Engineer: The target is the transcription attenuation protein MtrB from Bacillota: MDEYIVVKALENGVNIIGLTSGKDTKFHHTEKLDKGEVFLAQFTDVTTAIKINGAAEIYTKHGKLMSDAR

The starting nanobody, numbered sequentially like the target, is: QVQLVESGGGLVQAGGSLRLSCAASGRLSGINILGWFRQAPGKEREFVAAIFRVIGVAYYADSVKGRFTISRDNAKNTVYLQMNSLKPEDTAVYYCAASSRGKLQDFKEENINYWGQGTQVTVSS

Structure prediction before any mutation:
Amino acid sequence: MDEYIVVKALENGVNIIGLTSGKDTKFHHTEKLDKGEVFLAQFTDVTTAIKINGAAEIYTKHGKLMSDAR
Amino acid sequence: QVQLVESGGGLVQAGGSLRLSCAASGRLSGINILGWFRQAPGKEREFVAAIFRVIGVAYYADSVKGRFTISRDNAKNTVYLQMNSLKPEDTAVYYCAASSRGKLQDFKEENINYWGQGTQVTVSS
Repeated sequence: MDEYIVVKALENGVNIIGLTSGKDTKFHHTEKLDKGEVFLAQFTDVTTAIKINGAAEIYTKHGKLMSDAR
Repeated sequence: QVQLVESGGGLVQAGGSLRLSCAASGRLSGINILGWFRQAPGKEREFVAAIFRVIGVAYYADSVKGRFTISRDNAKNTVYLQMNSLKPEDTAVYYCAASSRGKLQDFKEENINYWGQGTQVTVSS
């Protein structure tokens, strides 16, 4: 069962970066959101971590989180 | 394949309410967004509302904000559109739609993977 988060951008130019986290972290794709845009990001066998650059609301099954502006 | 079946359309007086249903069946893995479009006679089909299938985050066209509410029942694989304060301008065929896109604002006609057959809504003055 894949885990997910939903990201709502609070400013223009919020980047959502999928990566394979480990000894040698691998960056493999990114999604750019402008203010007000909403994106569903899923963890997979390849995307084991998600980095969010920019101010955003982050909705998870455990609750809401906020990322800081860069 | 995914099948979408709309129901709940009909004739209603201005100011009234209707609730549309869209039952989704088939292979739903990979379908992230469900929602509604509508098409009035002689007009292009336009976006109405969208919701993520796995979480209740929704997005609305400006023309329906505050009047329409999209929701879902994942146990029944069904999406609902509650339409309140209906106006004659809301008269259209309403289509259920499904998309594999991950960005809610990418729920646009060109990005729709599956369409329903449509249900008529007629709002009389």

Analyst: All structures and outcomes here are computed predictions, not measurements.

Engineer: What does Leu104Phe do in the binder's CDR3?

Analyst: It is predicted to be harmful. Leu104 rests against the target's Val38, and their backbones share a hydrogen bond. With phenylalanine, no reliable binding pose emerges. The ring may fit poorly in leucine's place, and the starting design remains the reference.

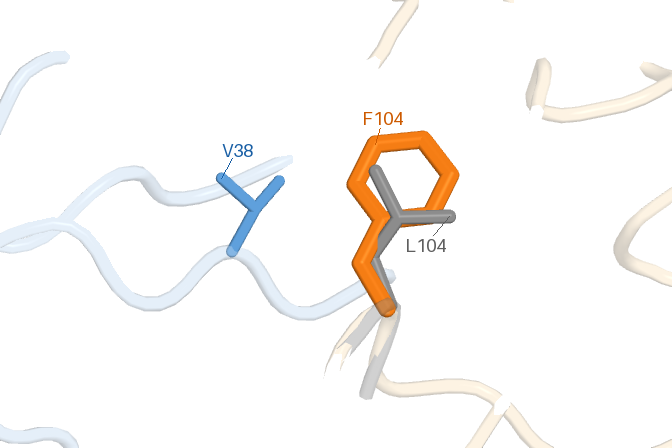
Leu104Phe beside target Val38, with the old side chain gray, the new one orange and target residues blue. Each close-up shows one of several predicted models, with close polar atoms joined by dashes; the text goes by what most predictions agree on, which may be fewer bonds.

Engineer: And Gln105Met, next door?

Analyst: That is a large predicted loss, so it is dropped. Gln105 lies against target Glu37 and hydrogen bonds to the backbone of Val38. Methionine has similar reach but no amide, which may be why the candidate has no convincing pose.

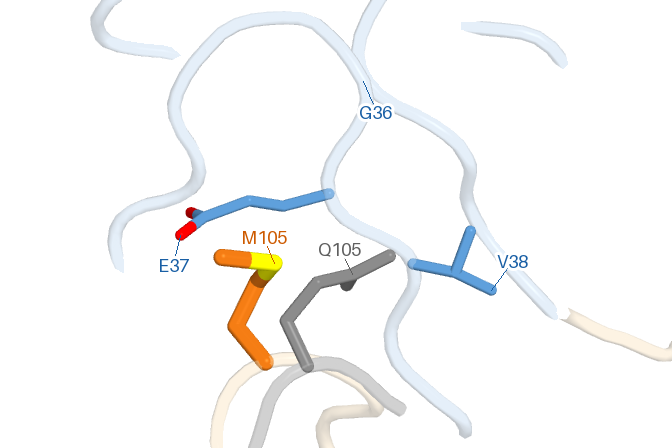
Gln105Met with target Gly36, Glu37 and Val38.

Engineer: How does Ile55Thr fare in CDR2?

Analyst: Predicted binding is much weaker, and the reference stands. Ile55 sits against the target's Tyr4 and Val6, while the threonine candidate's placement is uncertain. A smaller, polar side chain probably covers that hydrophobic patch less well.

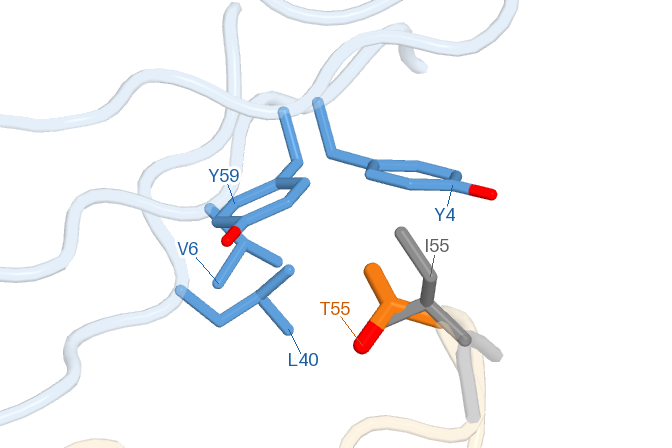
Ile55Thr, laid onto the earlier design's pose, with target Tyr4, Val6, Leu40 and Tyr59.

Engineer: What about Asn32His in CDR1?

Analyst: It ranks better and becomes the reference. Both residues touch target Leu40. Elsewhere, binder Ile55 gains target Thr60, while binder Val54 loses Leu40 and binder Lys103 loses Leu33. The flat ring may sit better against Leu40, though the contacts don't settle the reason.

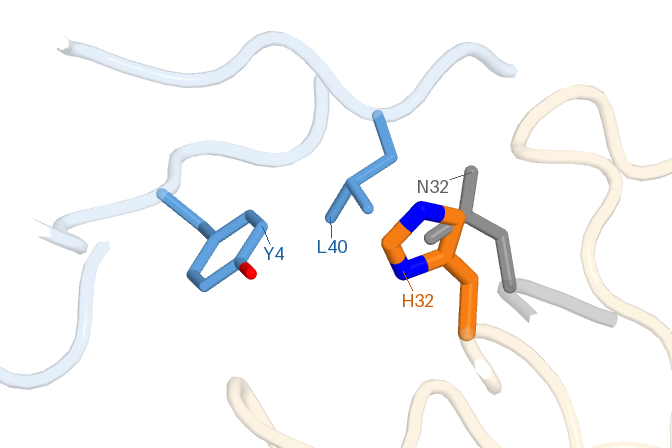
Asn32His with target Tyr4 and Leu40.

Engineer: With His32 in place, what does Lys103Tyr do in CDR3?

Analyst: Predicted binding is weaker, so lysine stays. Lys103 lies against target Glu37 and Phe39, forming a salt bridge with Glu37. Tyrosine keeps Phe39, touches Leu33 and hydrogen bonds to Glu31, but the salt bridge goes, as does binder Gln105's bond to the target's Gly36 backbone. The new contacts apparently don't repay those losses.

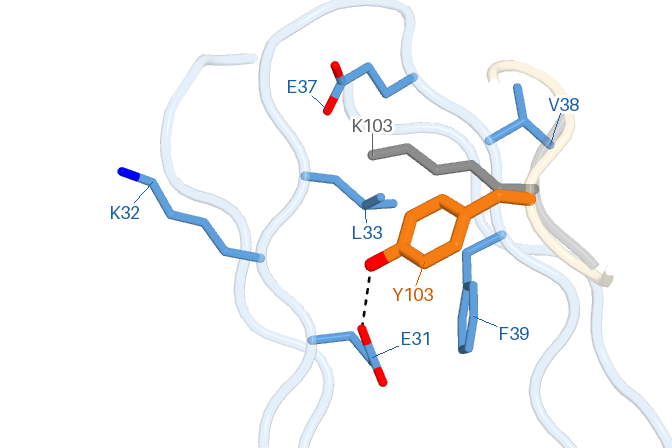
Lys103Tyr with target Glu31, Leu33, Glu37 and Phe39.

Engineer: And Gln105Met on this reference?

Analyst: It again ranks far worse and is discarded. Here Gln105 hydrogen bonds to the backbones of target Gly36 and Val38. Methionine's side chain cannot supply those bonds, and no dependable pose appears.

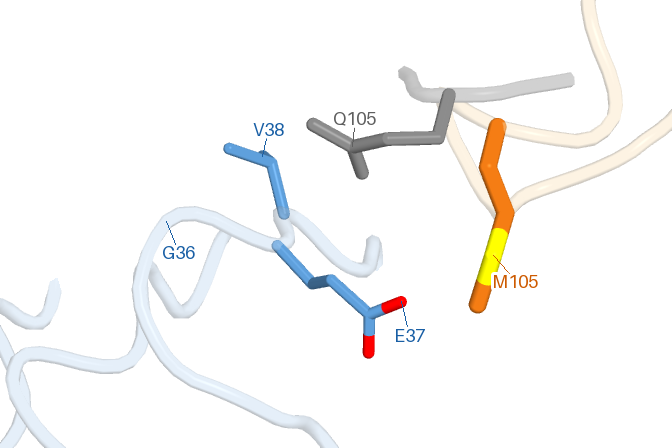
Gln105Met with target Gly36, Glu37 and Val38.

Engineer: What happens with Leu104Met?

Analyst: It is predicted to be very harmful, so leucine stays. The backbone bond to target Val38 survives, but the packing against it disappears, even as binder Val57 gains target Val6 and binder Lys103 regains Leu33. Leucine's branched shape seems to matter beyond being hydrophobic.

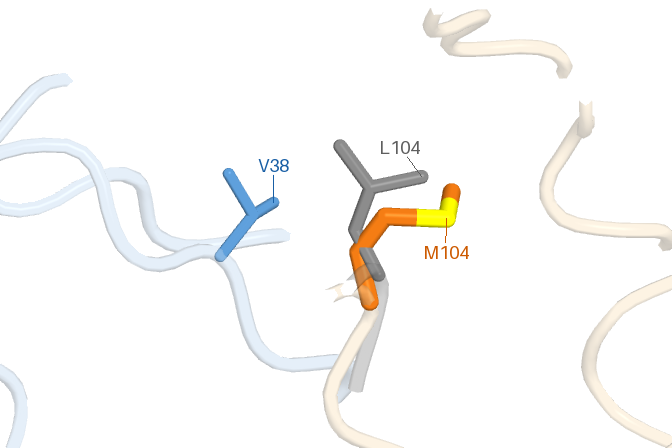
Leu104Met beside target Val38.

Engineer: How does His32Leu compare?

Analyst: It is a predicted loss, and histidine is retained. His32 rests on target Leu40, whereas leucine only grazes Tyr4, Leu40 and Gln42. Binder Tyr59 also loses target Val38, while binder Val57 gains Val6. The site appears to want histidine's fit more than added hydrophobicity.

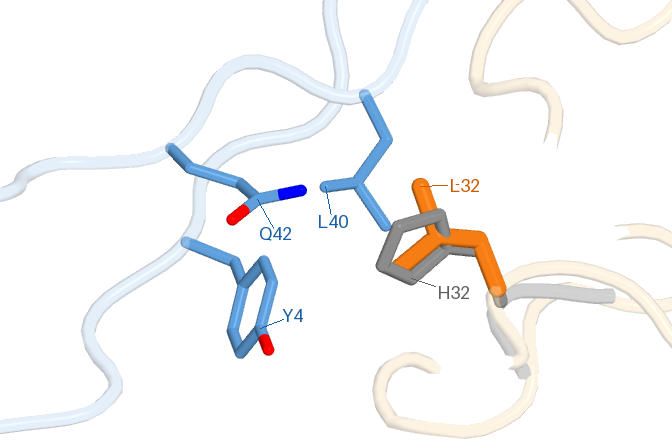
His32Leu with target Tyr4, Leu40 and Gln42.

Engineer: What about Val54Met in CDR2?

Analyst: It is predicted to be harmless, with no advantage, so valine stays. Either side chain leans on target Tyr4, and methionine's extra length finds no new partner.

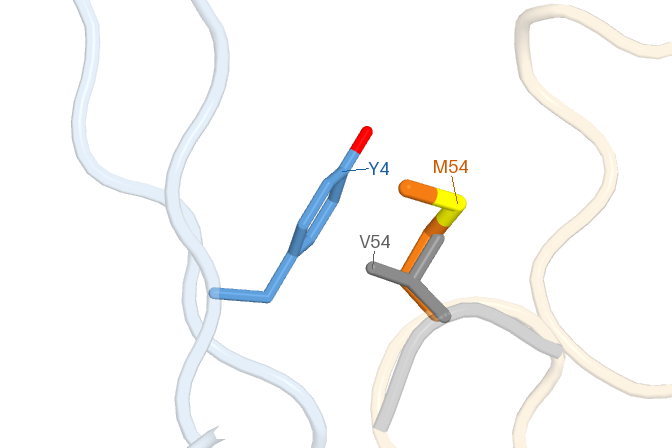
Val54Met beside target Tyr4.

Engineer: Gln105Asn keeps the amide on a shorter side chain. What follows?

Analyst: Predicted binding is far weaker, and it is set aside. This candidate has no trustworthy pose. Glutamine's bonds to the target's Gly36 and Val38 backbones probably depend on reach as well as on the amide.

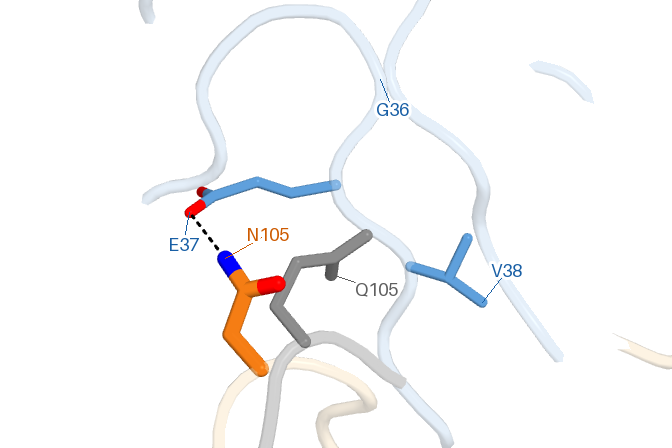
Gln105Asn with target Gly36, Glu37 and Val38.

Engineer: What does Gly102Arg do in CDR3?

Analyst: It is a predicted gain and joins His32 in the reference. Glycine offers only a backbone hydrogen bond with target Leu40. Arginine keeps it, lies along Phe39 and Leu40, and adds hydrogen bonds to Gln42 and the Leu40 backbone. Its long stem and polar tip plausibly both help. Elsewhere, binder Phe52, Val54 and Ile55 gain target Phe39, Leu40 and Ile5 respectively, while binder Tyr59 loses Val38 and binder Lys103 loses Phe39.

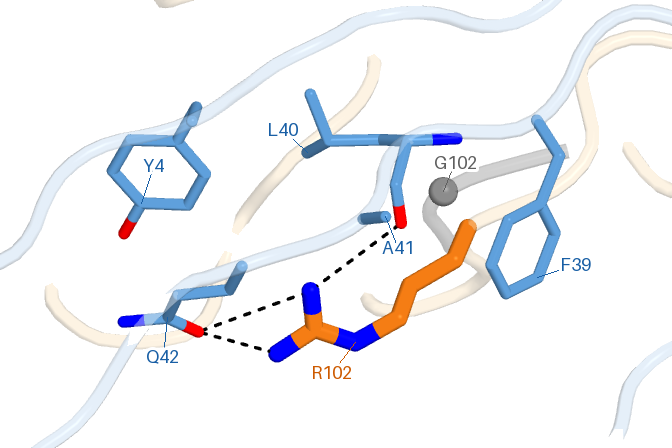
Gly102Arg with target Phe39, Leu40 and Gln42.

Engineer: And Phe52Ala in CDR2?

Analyst: That ranks worse, so phenylalanine stays. Its ring spans target Val6, Val38, Phe39 and Leu40, whereas alanine reaches only Leu40. Binder His32 shifts from Leu40 to target Tyr4, and binder Leu104 gains Leu40 as Val54 loses it. That rearrangement seems unable to replace the ring's hydrophobic coverage.

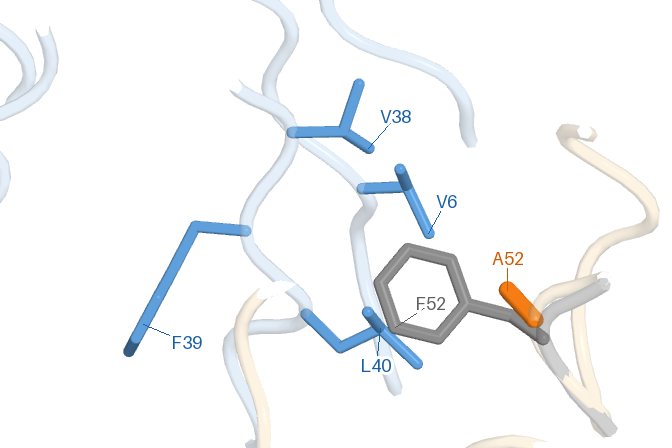
Phe52Ala with target Val6, Val38, Phe39 and Leu40.

Engineer: What about Tyr59Phe in the binder's CDR2?

Analyst: Predicted binding is stronger, and the reference now carries Phe59 too. The tyrosine has no consistent target contact at this stage, while phenylalanine settles against target Val38, perhaps more easily without a hydroxyl to accommodate. Binder His32 gains target Tyr4 and binder Lys103 recovers Phe39, though the contacts that Phe52, Val54 and Ile55 gained alongside Arg102 disappear.

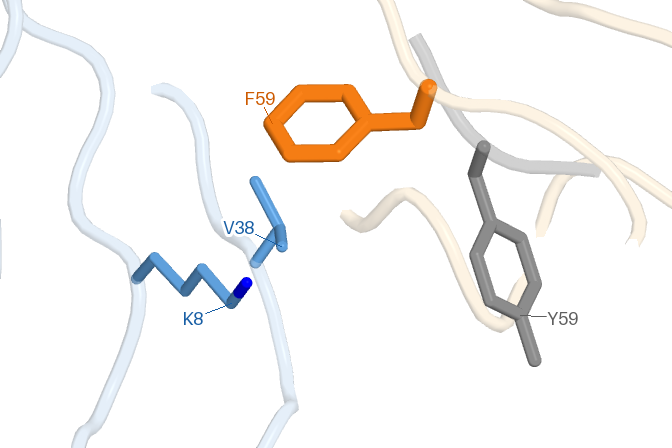
Tyr59Phe with target Lys8 and Val38.

Engineer: How does Leu104Phe fare in this setting?

Analyst: It is again predicted to be harmful and is not kept. Phenylalanine holds the backbone bond with target Val38 but loses the packing, and binder Lys103 loses target Phe39. As with methionine, a different hydrophobic shape seems a poor substitute for leucine.

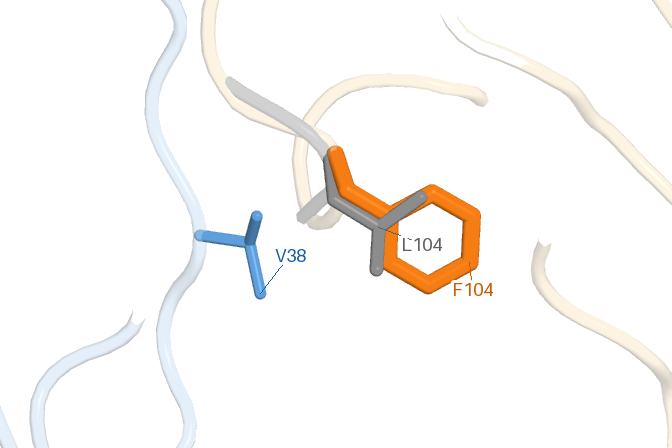
Leu104Phe beside target Val38.

Engineer: What does Phe52Tyr change?

Analyst: It ranks about the same, leaving the reference unchanged. Both rings cover target Val6, Val38 and Leu40. The hydroxyl appears tolerated but adds no hydrogen bond to the target.

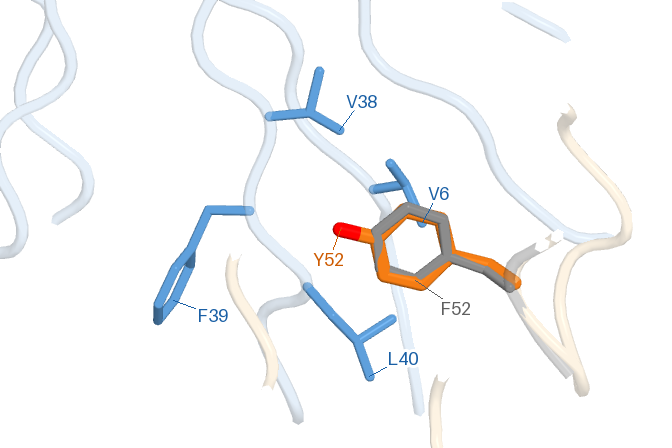
Phe52Tyr with target Val6, Val38, Phe39 and Leu40.

Engineer: And Ile55Tyr?

Analyst: That is a predicted loss, so isoleucine stays. Ile55 touches the target's Tyr4, Val6, Tyr59 and Thr60. Tyrosine keeps these, adds Ile5 and Lys61, and hydrogen bonds to the Tyr4 and Lys61 backbones. However, binder Phe59 loses target Val38 and binder Lys103 loses Phe39. The larger ring may gain locally while unseating the binder elsewhere.

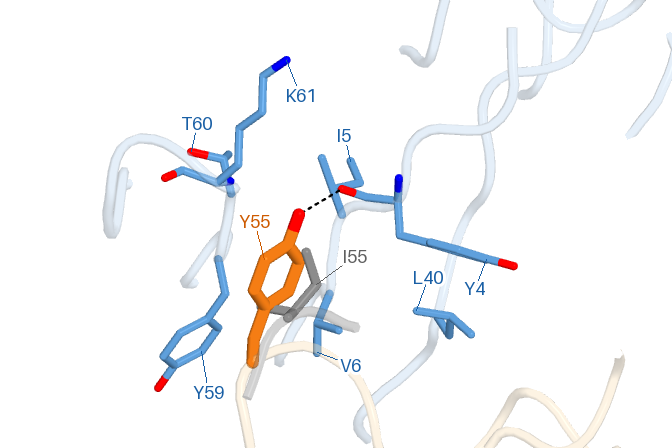
Ile55Tyr with target Tyr4, Ile5, Val6, Tyr59, Thr60 and Lys61.

Engineer: What happens with Phe52Lys?

Analyst: It ranks far worse and is dropped. The ring's contacts with target Val6, Val38 and Leu40 give way to an unreliable pose. Placing a charge on that hydrophobic surface is probably costlier than leaving it partly uncovered, as alanine does.

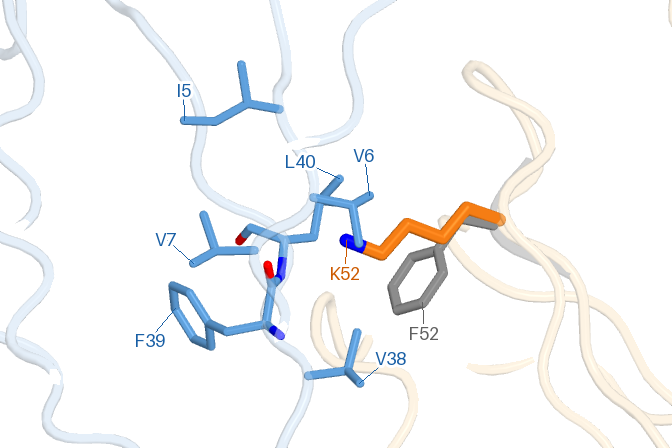
Phe52Lys, laid onto the earlier design's pose, with target Val6, Val38, Phe39 and Leu40.

Engineer: What about Gln105Asn on the current reference?

Analyst: Predicted binding is weaker, so glutamine stays. This time there is a pose: asparagine touches target Glu37 and bonds to the Val38 backbone, but misses the Gly36 backbone. That supports the idea that it is too short.

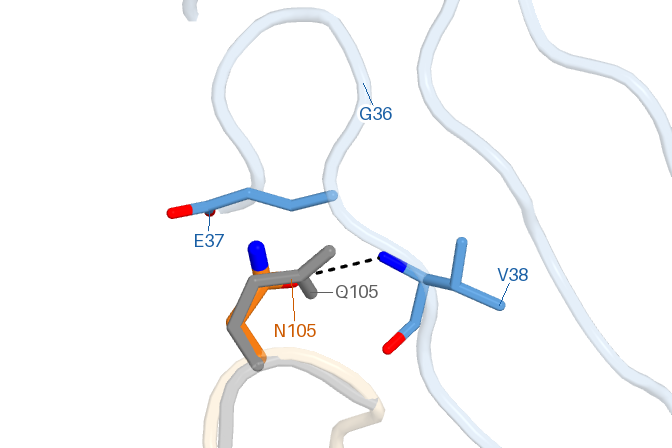
Gln105Asn with target Gly36, Glu37 and Val38.

Engineer: How does Val57Ala fare in CDR2?

Analyst: It is predicted to be harmless but no better, so valine remains. Alanine still touches the target's Val6 and Tyr59, and the binder's Phe59 also picks up target Tyr59. Valine's extra bulk seems dispensable here.

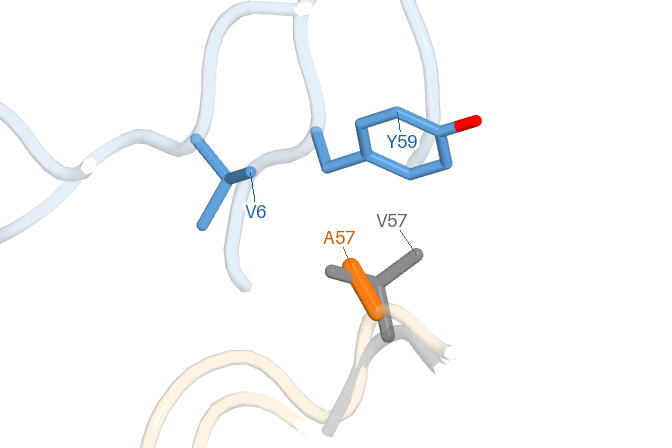
Val57Ala with target Val6 and Tyr59.

Engineer: Which design comes out best overall?

Analyst: The one carrying Asn32His+Gly102Arg+Tyr59Phe, which ranks far better than the start and has a confidently predicted interface: QVQLVESGGGLVQAGGSLRLSCAASGRLSGIHILGWFRQAPGKEREFVAAIFRVIGVAFYADSVKGRFTISRDNAKNTVYLQMNSLKPEDTAVYYCAASSRRKLQDFKEENINYWGQGTQVTVSS

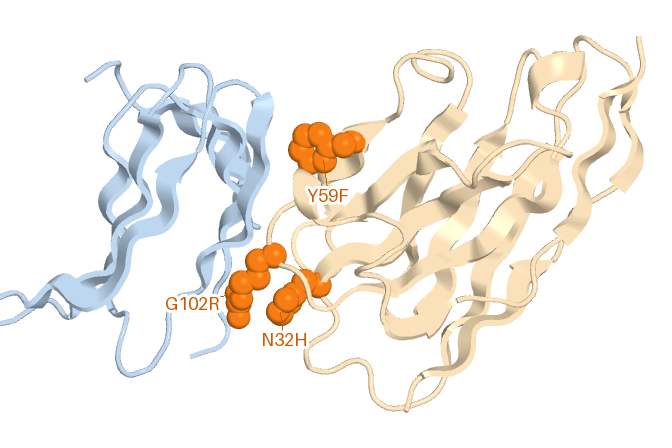
The final complex, with the target pale blue, the binder pale orange and the side chains that differ from the start as orange spheres.

Engineer: So what does this target want from a binder?

Analyst: The predictions favor a CDR3 that runs along the target's strand from Gly36 to Gln42, pairing backbones with Val38 and Leu40. On the binder, they favor arginine at 102 to cover target Phe39 and Leu40 and reach Gln42, lysine at 103 to pair with Glu37, leucine at 104 against Val38, and glutamine at 105 to reach the Gly36 and Val38 backbones.

Beside that, they favor covering the target's hydrophobic patch of Tyr4, Val6, Val38 and Leu40. That means histidine at binder position 32, phenylalanine or tyrosine at 52, isoleucine at 55 and phenylalanine at 59. Positions 54 and 57 look more forgiving, accepting methionine and alanine respectively.

They disfavor shrinking or charging position 52, putting threonine or tyrosine at 55, giving up the salt bridge at 103, and shortening the side chain at 105 or removing its amide. Hydrophobicity alone is not enough at 32 or 104, and extra local contacts can still accompany weaker predicted binding when others are lost.